# Editing a nanobody against KaiB

The target is KaiB, a bacterial circadian clock protein: MNHDFVRLRLYVAGDSPNSQQARKNLQAFCEKHLVGCHVLEIVDVLLSLEQALEDGILMTPALVILSASPLRTVIGTLSDPQVVLNALQLAGIER

The starting binder is a 120-residue nanobody, numbered sequentially along its chain: QVQLQESGGGSVQAGGSLRLSCVASGSISNILGTDWYRQAPGKQRELVAGIRSDGRTKYGDFVKGRFTISRDNAKNTVYLQMDSLKPEDTAVYYCAAIQLLPGDRLNYYWGHGTQVTVSS

Folding the sequences together gives this model.
Amino acid sequence: MNHDFVRLRLYVAGDSPNSQQARKNLQAFCEKHLVGCHVLEIVDVLLSLEQALEDGILMTPALVILSASPLRTVIGTLSDPQVVLNALQLAGIER
Amino acid sequence: QVQLQESGGGSVQAGGSLRLSCVASGSISNILGTDWYRQAPGKQRELVAGIRSDGRTKYGDFVKGRFTISRDNAKNTVYLQMDSLKPEDTAVYYCAAIQLLPGDRLNYYWGHGTQVTVSS
Repeated sequence: MNHDFVRLRLYVAGDSPNSQQARKNLQAFCEKHLVGCHVLEIVDVLLSLEQALEDGILMTPALVILSASPLRTVIGTLSDPQVVLNALQLAGIER
Repeated sequence: QVQLQESGGGSVQAGGSLRLSCVASGSISNILGTDWYRQAPGKQRELVAGIRSDGRTKYGDFVKGRFTISRDNAKNTVYLQMDSLKPEDTAVYYCAAIQLLPGDRLNYYWGHGTQVTVSS
């Protein structure tokens, strides 16, 4: 099976409860579904406001699939891994 | 809603100083950070300085130690002290803020701008 390398960015707002939950859920997702084929960047909007503005981030947590063209964003805590799997499939990313 | 009002702009000779103020009013709880941007005619808007609710600051590369951002929480005011001004600092200076709302929503607010003119 051909697995593409996936670049992901998660925008968070400090240590807010939903941001903490999204960090946990995304890390678990990557360990289960993307072992050895992902790069994950965490961006805290409190530290990188300019980047959040450029990317049009209106809610946190927000997962951006950087490997997608056009970019795809998943909002929320990522508690249902099928939501992330569906977003990867819609982006044409084989995992 | 948050309203931002800039003041303190004006004309000054090169080498001079100005202090800009950004006063926030309205529903100002949970403002996570306040930035200063500037835009000269025909140029893209660029970051000058930012200050976060935890006190962390950031400056654009062109600042090179000449400007200082600070905050007075009692007055809901963010200041930009501009020293050693150069003609290339001539621009409209805008204050901007980011607010975290319930449900982890982000609102961005912009002031109307204040003109800074630095003559040779």

The site on KaiB includes a largely hydrophobic helical stretch from V45 to L53, the loop from I57 to P61, and N18 on another helix. The structures, and the effect of every edit, are computed predictions rather than measurements. Each mutant is built on the running best, initially the starting binder, and compared with it.

## CDR2 and CDR3 across the site

Binder I98 rests on target L49, and binder D104 hydrogen-bonds to target N18 and pairs backbones with target T60. Binder K58 has no steady partner. What does K58L + I98V + D104I do? It ranks worse, with no reliable placement on KaiB. Losing D104's polar side chain is one possible cause among the three edits.

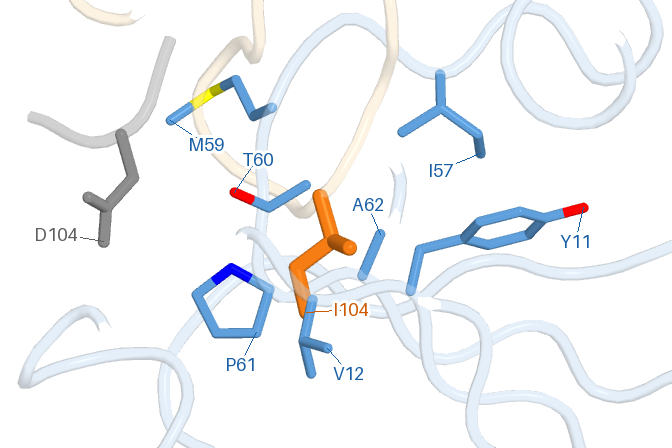
D104I, laid onto the earlier pose near target M59, T60 and P61, with the old side chain gray, the new one orange and target residues blue. Here and below, any dashes link polar atoms that lie close in one sampled model; the description keeps to bonds found in a majority of the models.

Binder R52, I98 and R105 lie against target L46, L49 and M59, respectively. How does R52L + I98Q + R105L fare? Computed binding goes down, and the pose is uncertain. Polar glutamine may suit the target's leucine poorly, though either arginine could also be missed.

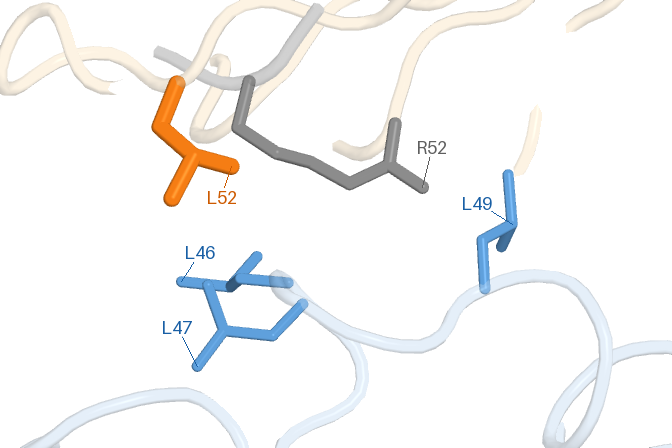
R52L beside target L46, L47 and L49.

What about I98V alone, which trims the side chain touching target L49? The mutant ranks about the same and is not kept. Valine still reaches that leucine, so the extra carbon seems dispensable here.

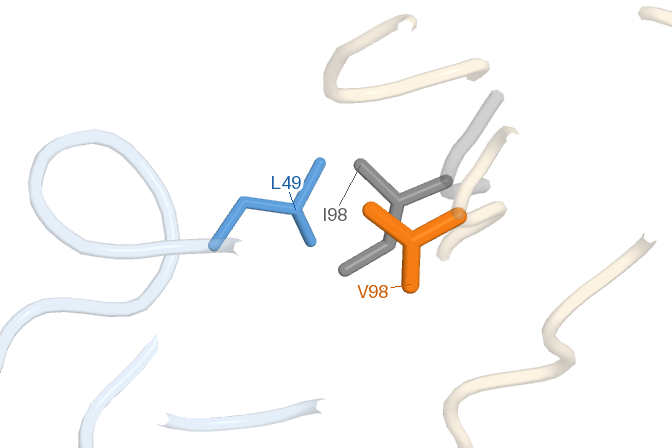
I98V beside target L49.

In CDR2, R52 leans on target L46, while D54 and R56 have no lasting contacts. What follows from R52N + D54N + R56I? It ranks better and becomes the running best. N52 keeps the contact with target L46, N54 grazes target D15, and I56 has no steady partner. Binder K58 now hydrogen-bonds to the backbone of target L47. A less bulky, less charged loop may settle more easily, but the credit belongs to the set.

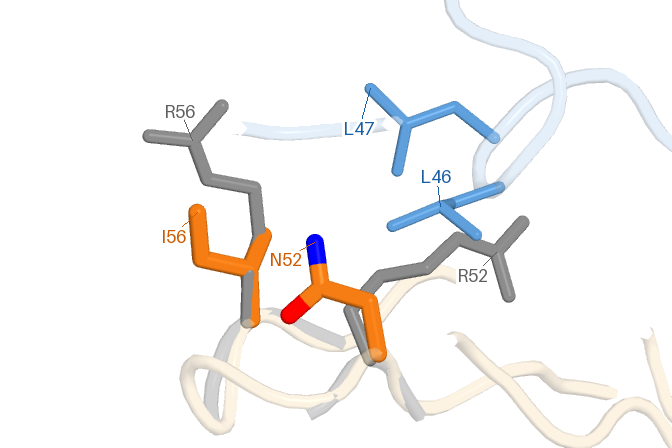
R52N and R56I near target L46 and L47, with the old binder laid onto the new pose.

Besides K58 at target L47 and D104 at target N18, the binder uses L106 to touch target V45, L58 and T60. Are the conservative swaps K58R + D104N + L106M tolerated? Computed binding drops sharply, and no dependable pose emerges. Exact shape or charge may matter at one or more of these positions.

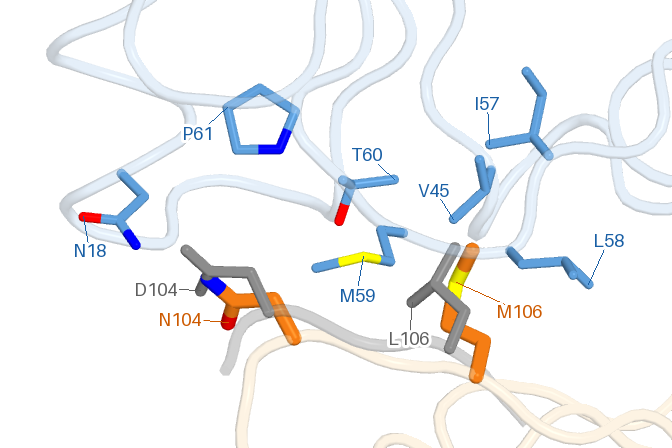
L106M and D104N near target N18, V45 and I57 through P61.

Binder D104 bonds to target N18 through its side chain and to target T60 through its backbone. What does D104I do by itself? It ranks far worse and cannot be placed with confidence. Isoleucine cannot make the side-chain hydrogen bond, and its branching may also disturb the loop.

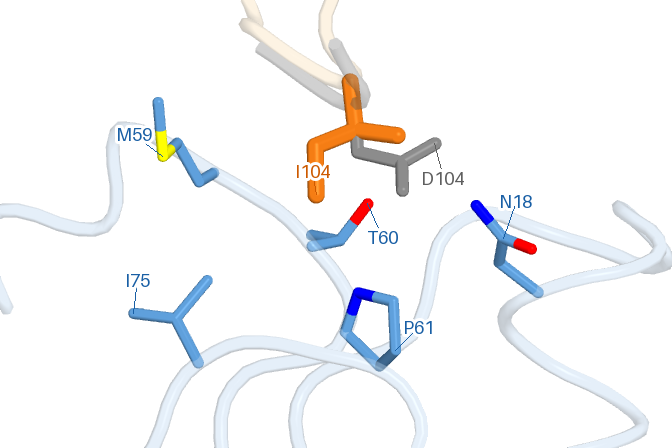
D104I near target N18, M59, T60 and P61.

Binder Y108 covers target L49 and L53 and hydrogen-bonds to the backbone of target I57. How does the larger ring of Y108W compare? Computed binding is essentially unchanged, so tyrosine stays. Tryptophan touches target A52, L53, I57 and L58 but gives up the hydrogen bond and the L49 contact, perhaps an even trade.

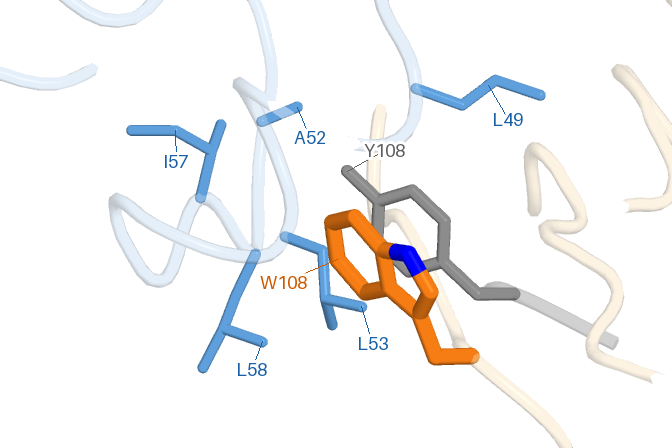
Y108W among target L49, A52, L53, I57 and L58.

## Around the target's L46 and L49

G33 in CDR1 and S53 in CDR2 only brush target L46. What comes of G33V + S53I? Computed binding goes up, and both edits join the running best. V33 nestles against target L46 and L49, while I53 remains marginal. Valine plausibly fills a hydrophobic gap left by glycine, although it is not tested alone.

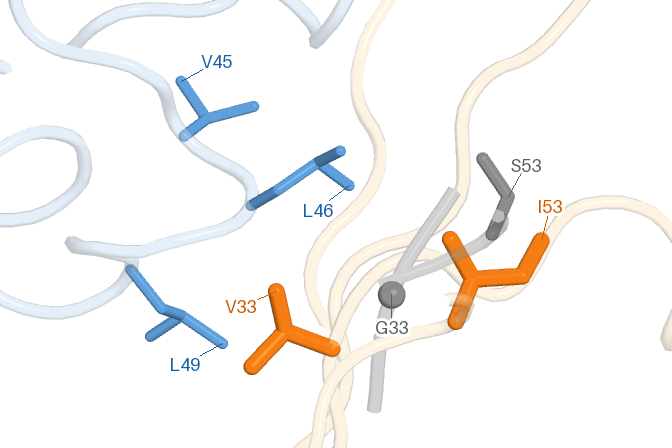
G33V and S53I near target V45, L46 and L49.

With binder V33 against those two target leucines, what does V33Y bring? This mutant ranks far worse and has no trustworthy pose. The space probably accommodates a small branched side chain but not an aromatic ring.

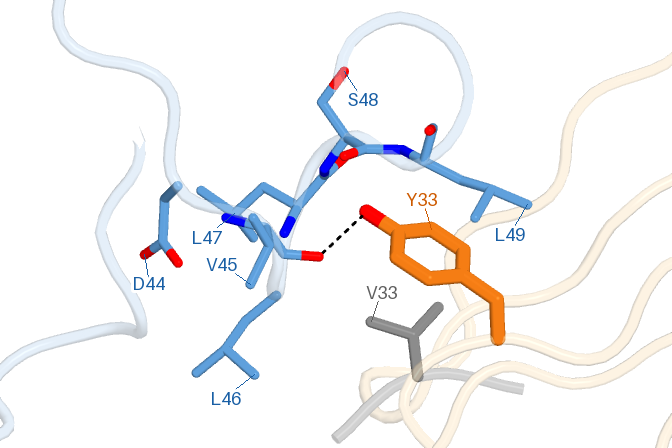
V33Y beside target D44 through L49.

Binder L32 and N52 both touch target L46, and N52 now hydrogen-bonds to its backbone. Binder D104 still links to target N18 and T60. Where does L32M + N52P + D104P land? It ranks far worse, without a credible placement. Proline lacks both a backbone NH and a polar side chain, so either proline could break the local bonding.

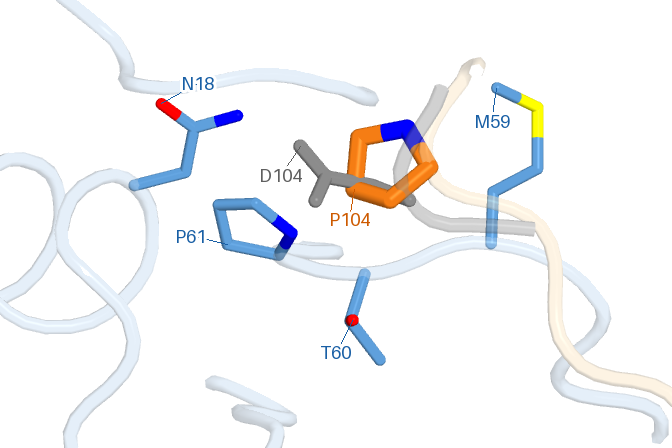
D104P near target N18, M59, T60 and P61.

How does the binder respond to N52R + R105P, which replaces the residues meeting target L46 and M59? Computed binding falls steeply, leaving the pose unresolved. Arginine may not fit where asparagine does, or proline may distort CDR3 between its two backbone links to the target.

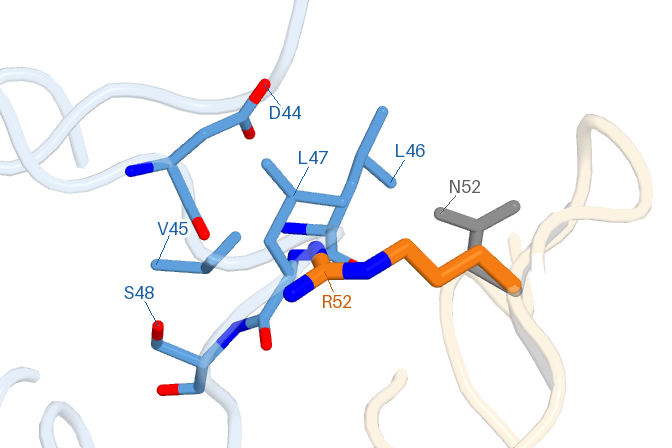
N52R, laid onto the earlier pose beside target D44 through S48.

## CDR3 along the target's loop and helix

Binder L106 sits against target I57, L58 and T60 and pairs backbones with that L58. What happens when L106G removes the side chain? The mutant ranks far worse, with no convincing pose. Glycine can still make backbone bonds, so the likely losses are leucine's hydrophobic bulk and its restraint on the loop.

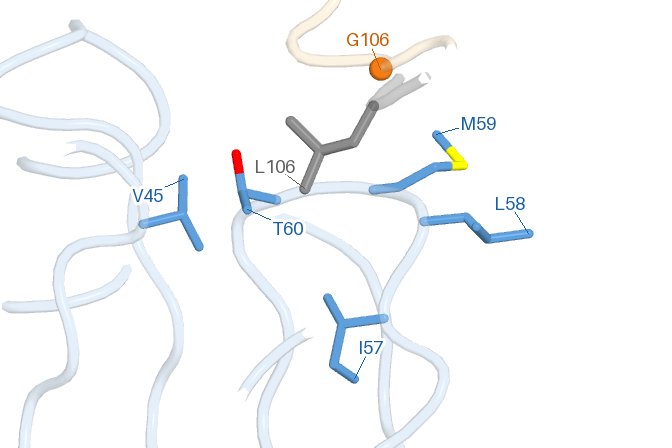
L106G near target V45 and I57 through T60.

Binder I98 still touches target L49. What does I98V do in the present running best? This time it ranks better and is carried forward. V98 contacts target V45 as well as L49. Binder V33 now shares that leucine, so the smaller side chain may fit the changed surroundings better. An edit's value can depend on the edits before it.

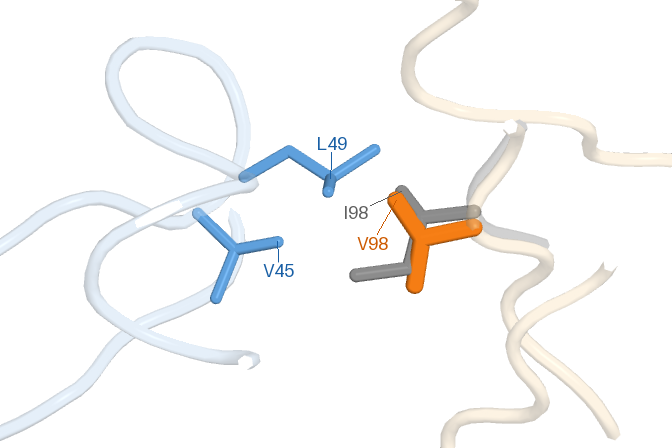
I98V between target V45 and L49.

Binder N52 bonds to the backbone of target L46, binder L100 skims target T60, and binder L106 lies on the target's loop. What is the result of N52R + L100N + L106N? Computed binding goes far down, and the nanobody adopts a different pose. R52 forms a salt bridge with target D15, N100 hydrogen-bonds to target N18, and N106 bonds to target S16, N18 and T60. These polar links apparently cannot make up for the original fit.

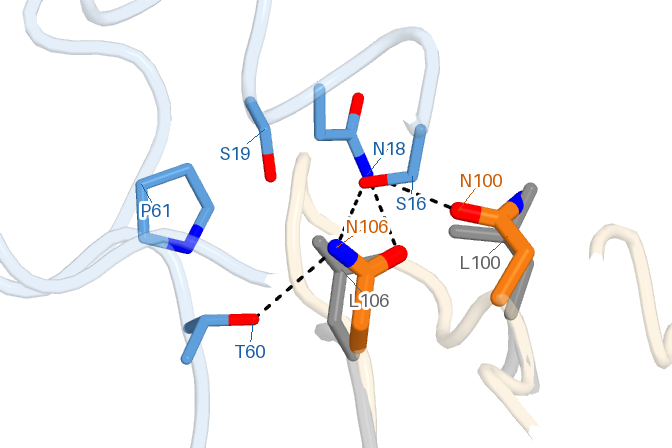
L106N and L100N near target S16, N18 and T60, with the old binder laid onto the new pose.

Binder G103 scarcely reaches target M59, while its neighbor D104 engages target N18 and T60. How does G103R + D104T rank? It comes out far worse. R103 adds no substantial contact. T104 keeps the backbone pairing and adds a hydrogen bond to the backbone of target T60, but loses target N18. That loss may explain the result, though replacing a flexible glycine could contribute.

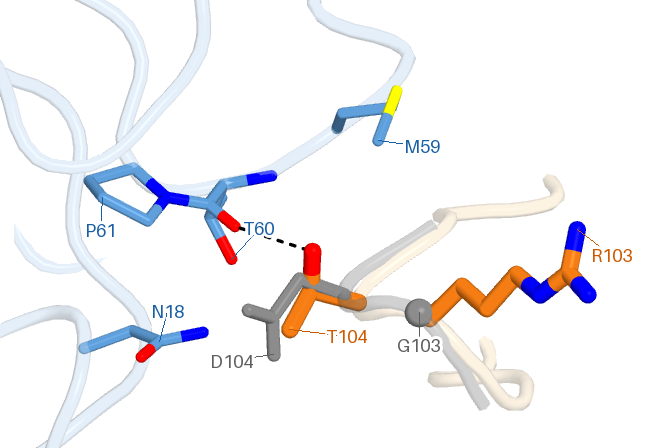
D104T and G103R near target N18, M59, T60 and P61.

## CDR2 beside the target's helix

Binder N54 makes only glancing contact with target L46. What does N54V change? Computed binding goes down, and valine finds no steady partner. So small a change in contacts explains little, though valine may suit the loop's shape less well.

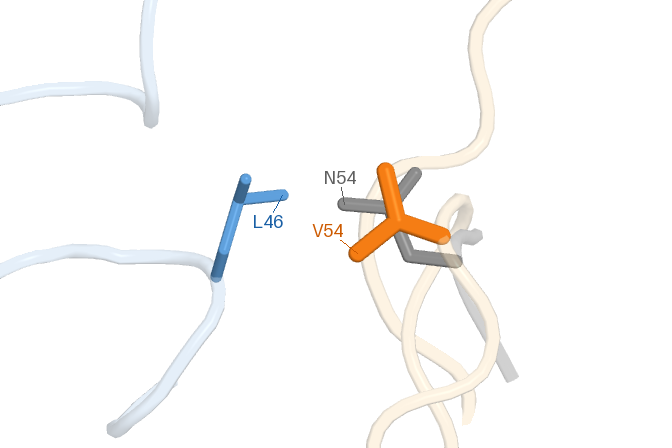
N54V near target L46.

Binder N52 hydrogen-bonds to the backbone of target L46. What does N52R, a return to the starting residue, do alone? It ranks far worse. Arginine touches target L46 and gains a salt bridge with target D44, but the hydrogen bond disappears. Binder V33 and D35 also lose target L49, and D35 moves away from the like-charged target E50. The longer side chain seems to displace this part of the binder from the helix.

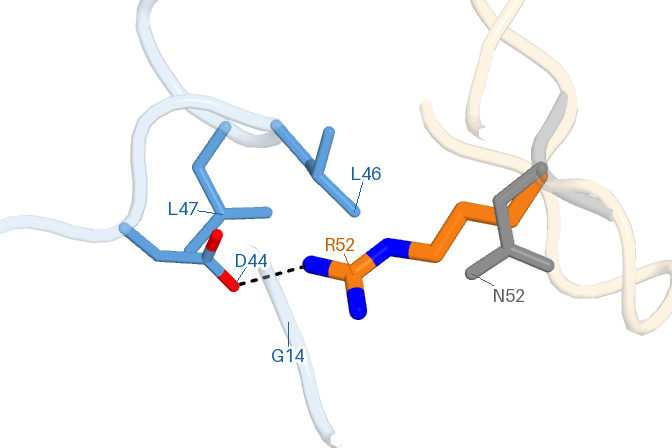
N52R near target G14, D44, L46 and L47, with the old binder laid onto the new pose.

## What KaiB asks of a binder

The best design overall carries G33V + R52N + S53I + D54N + R56I + I98V. It ranks far better than the start, and its predicted interface is moderately confident.

Its sequence is: QVQLQESGGGSVQAGGSLRLSCVASGSISNILVTDWYRQAPGKQRELVAGININGITKYGDFVKGRFTISRDNAKNTVYLQMDSLKPEDTAVYYCAAVQLLPGDRLNYYWGHGTQVTVSS

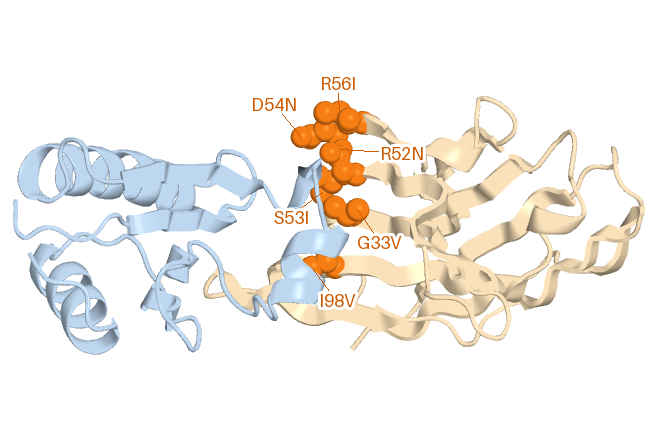
The whole final complex, with the target pale blue, the binder pale orange and side chains that differ from the start as orange spheres.

On the target's V45, L46 and L49, the predictions favor compact hydrophobic side chains, here binder V33 and V98 alongside L32. They also favor short, polar N52, which bonds to the backbone of target L46. Binder K58 bonds to the backbone of target L47 and forms a salt bridge with target E50, though it is never edited alone.

Along the target's loop, the favored CDR3 pairs backbones with target L58 and T60. It keeps aspartate at 104 for target N18 and leucine at 106 for hydrophobic contact, with R105 lying on target M59. Either tyrosine or tryptophan serves at binder position 108, against target L53. From the framework, Y37 and W110 meet target E50 and L53.

In the binder, the predictions argue against tyrosine at 33, arginine at 52, valine at 54, isoleucine at 104 and glycine at 106. They give no support to extra salt bridges or hydrogen bonds that come at the cost of the close hydrophobic fit.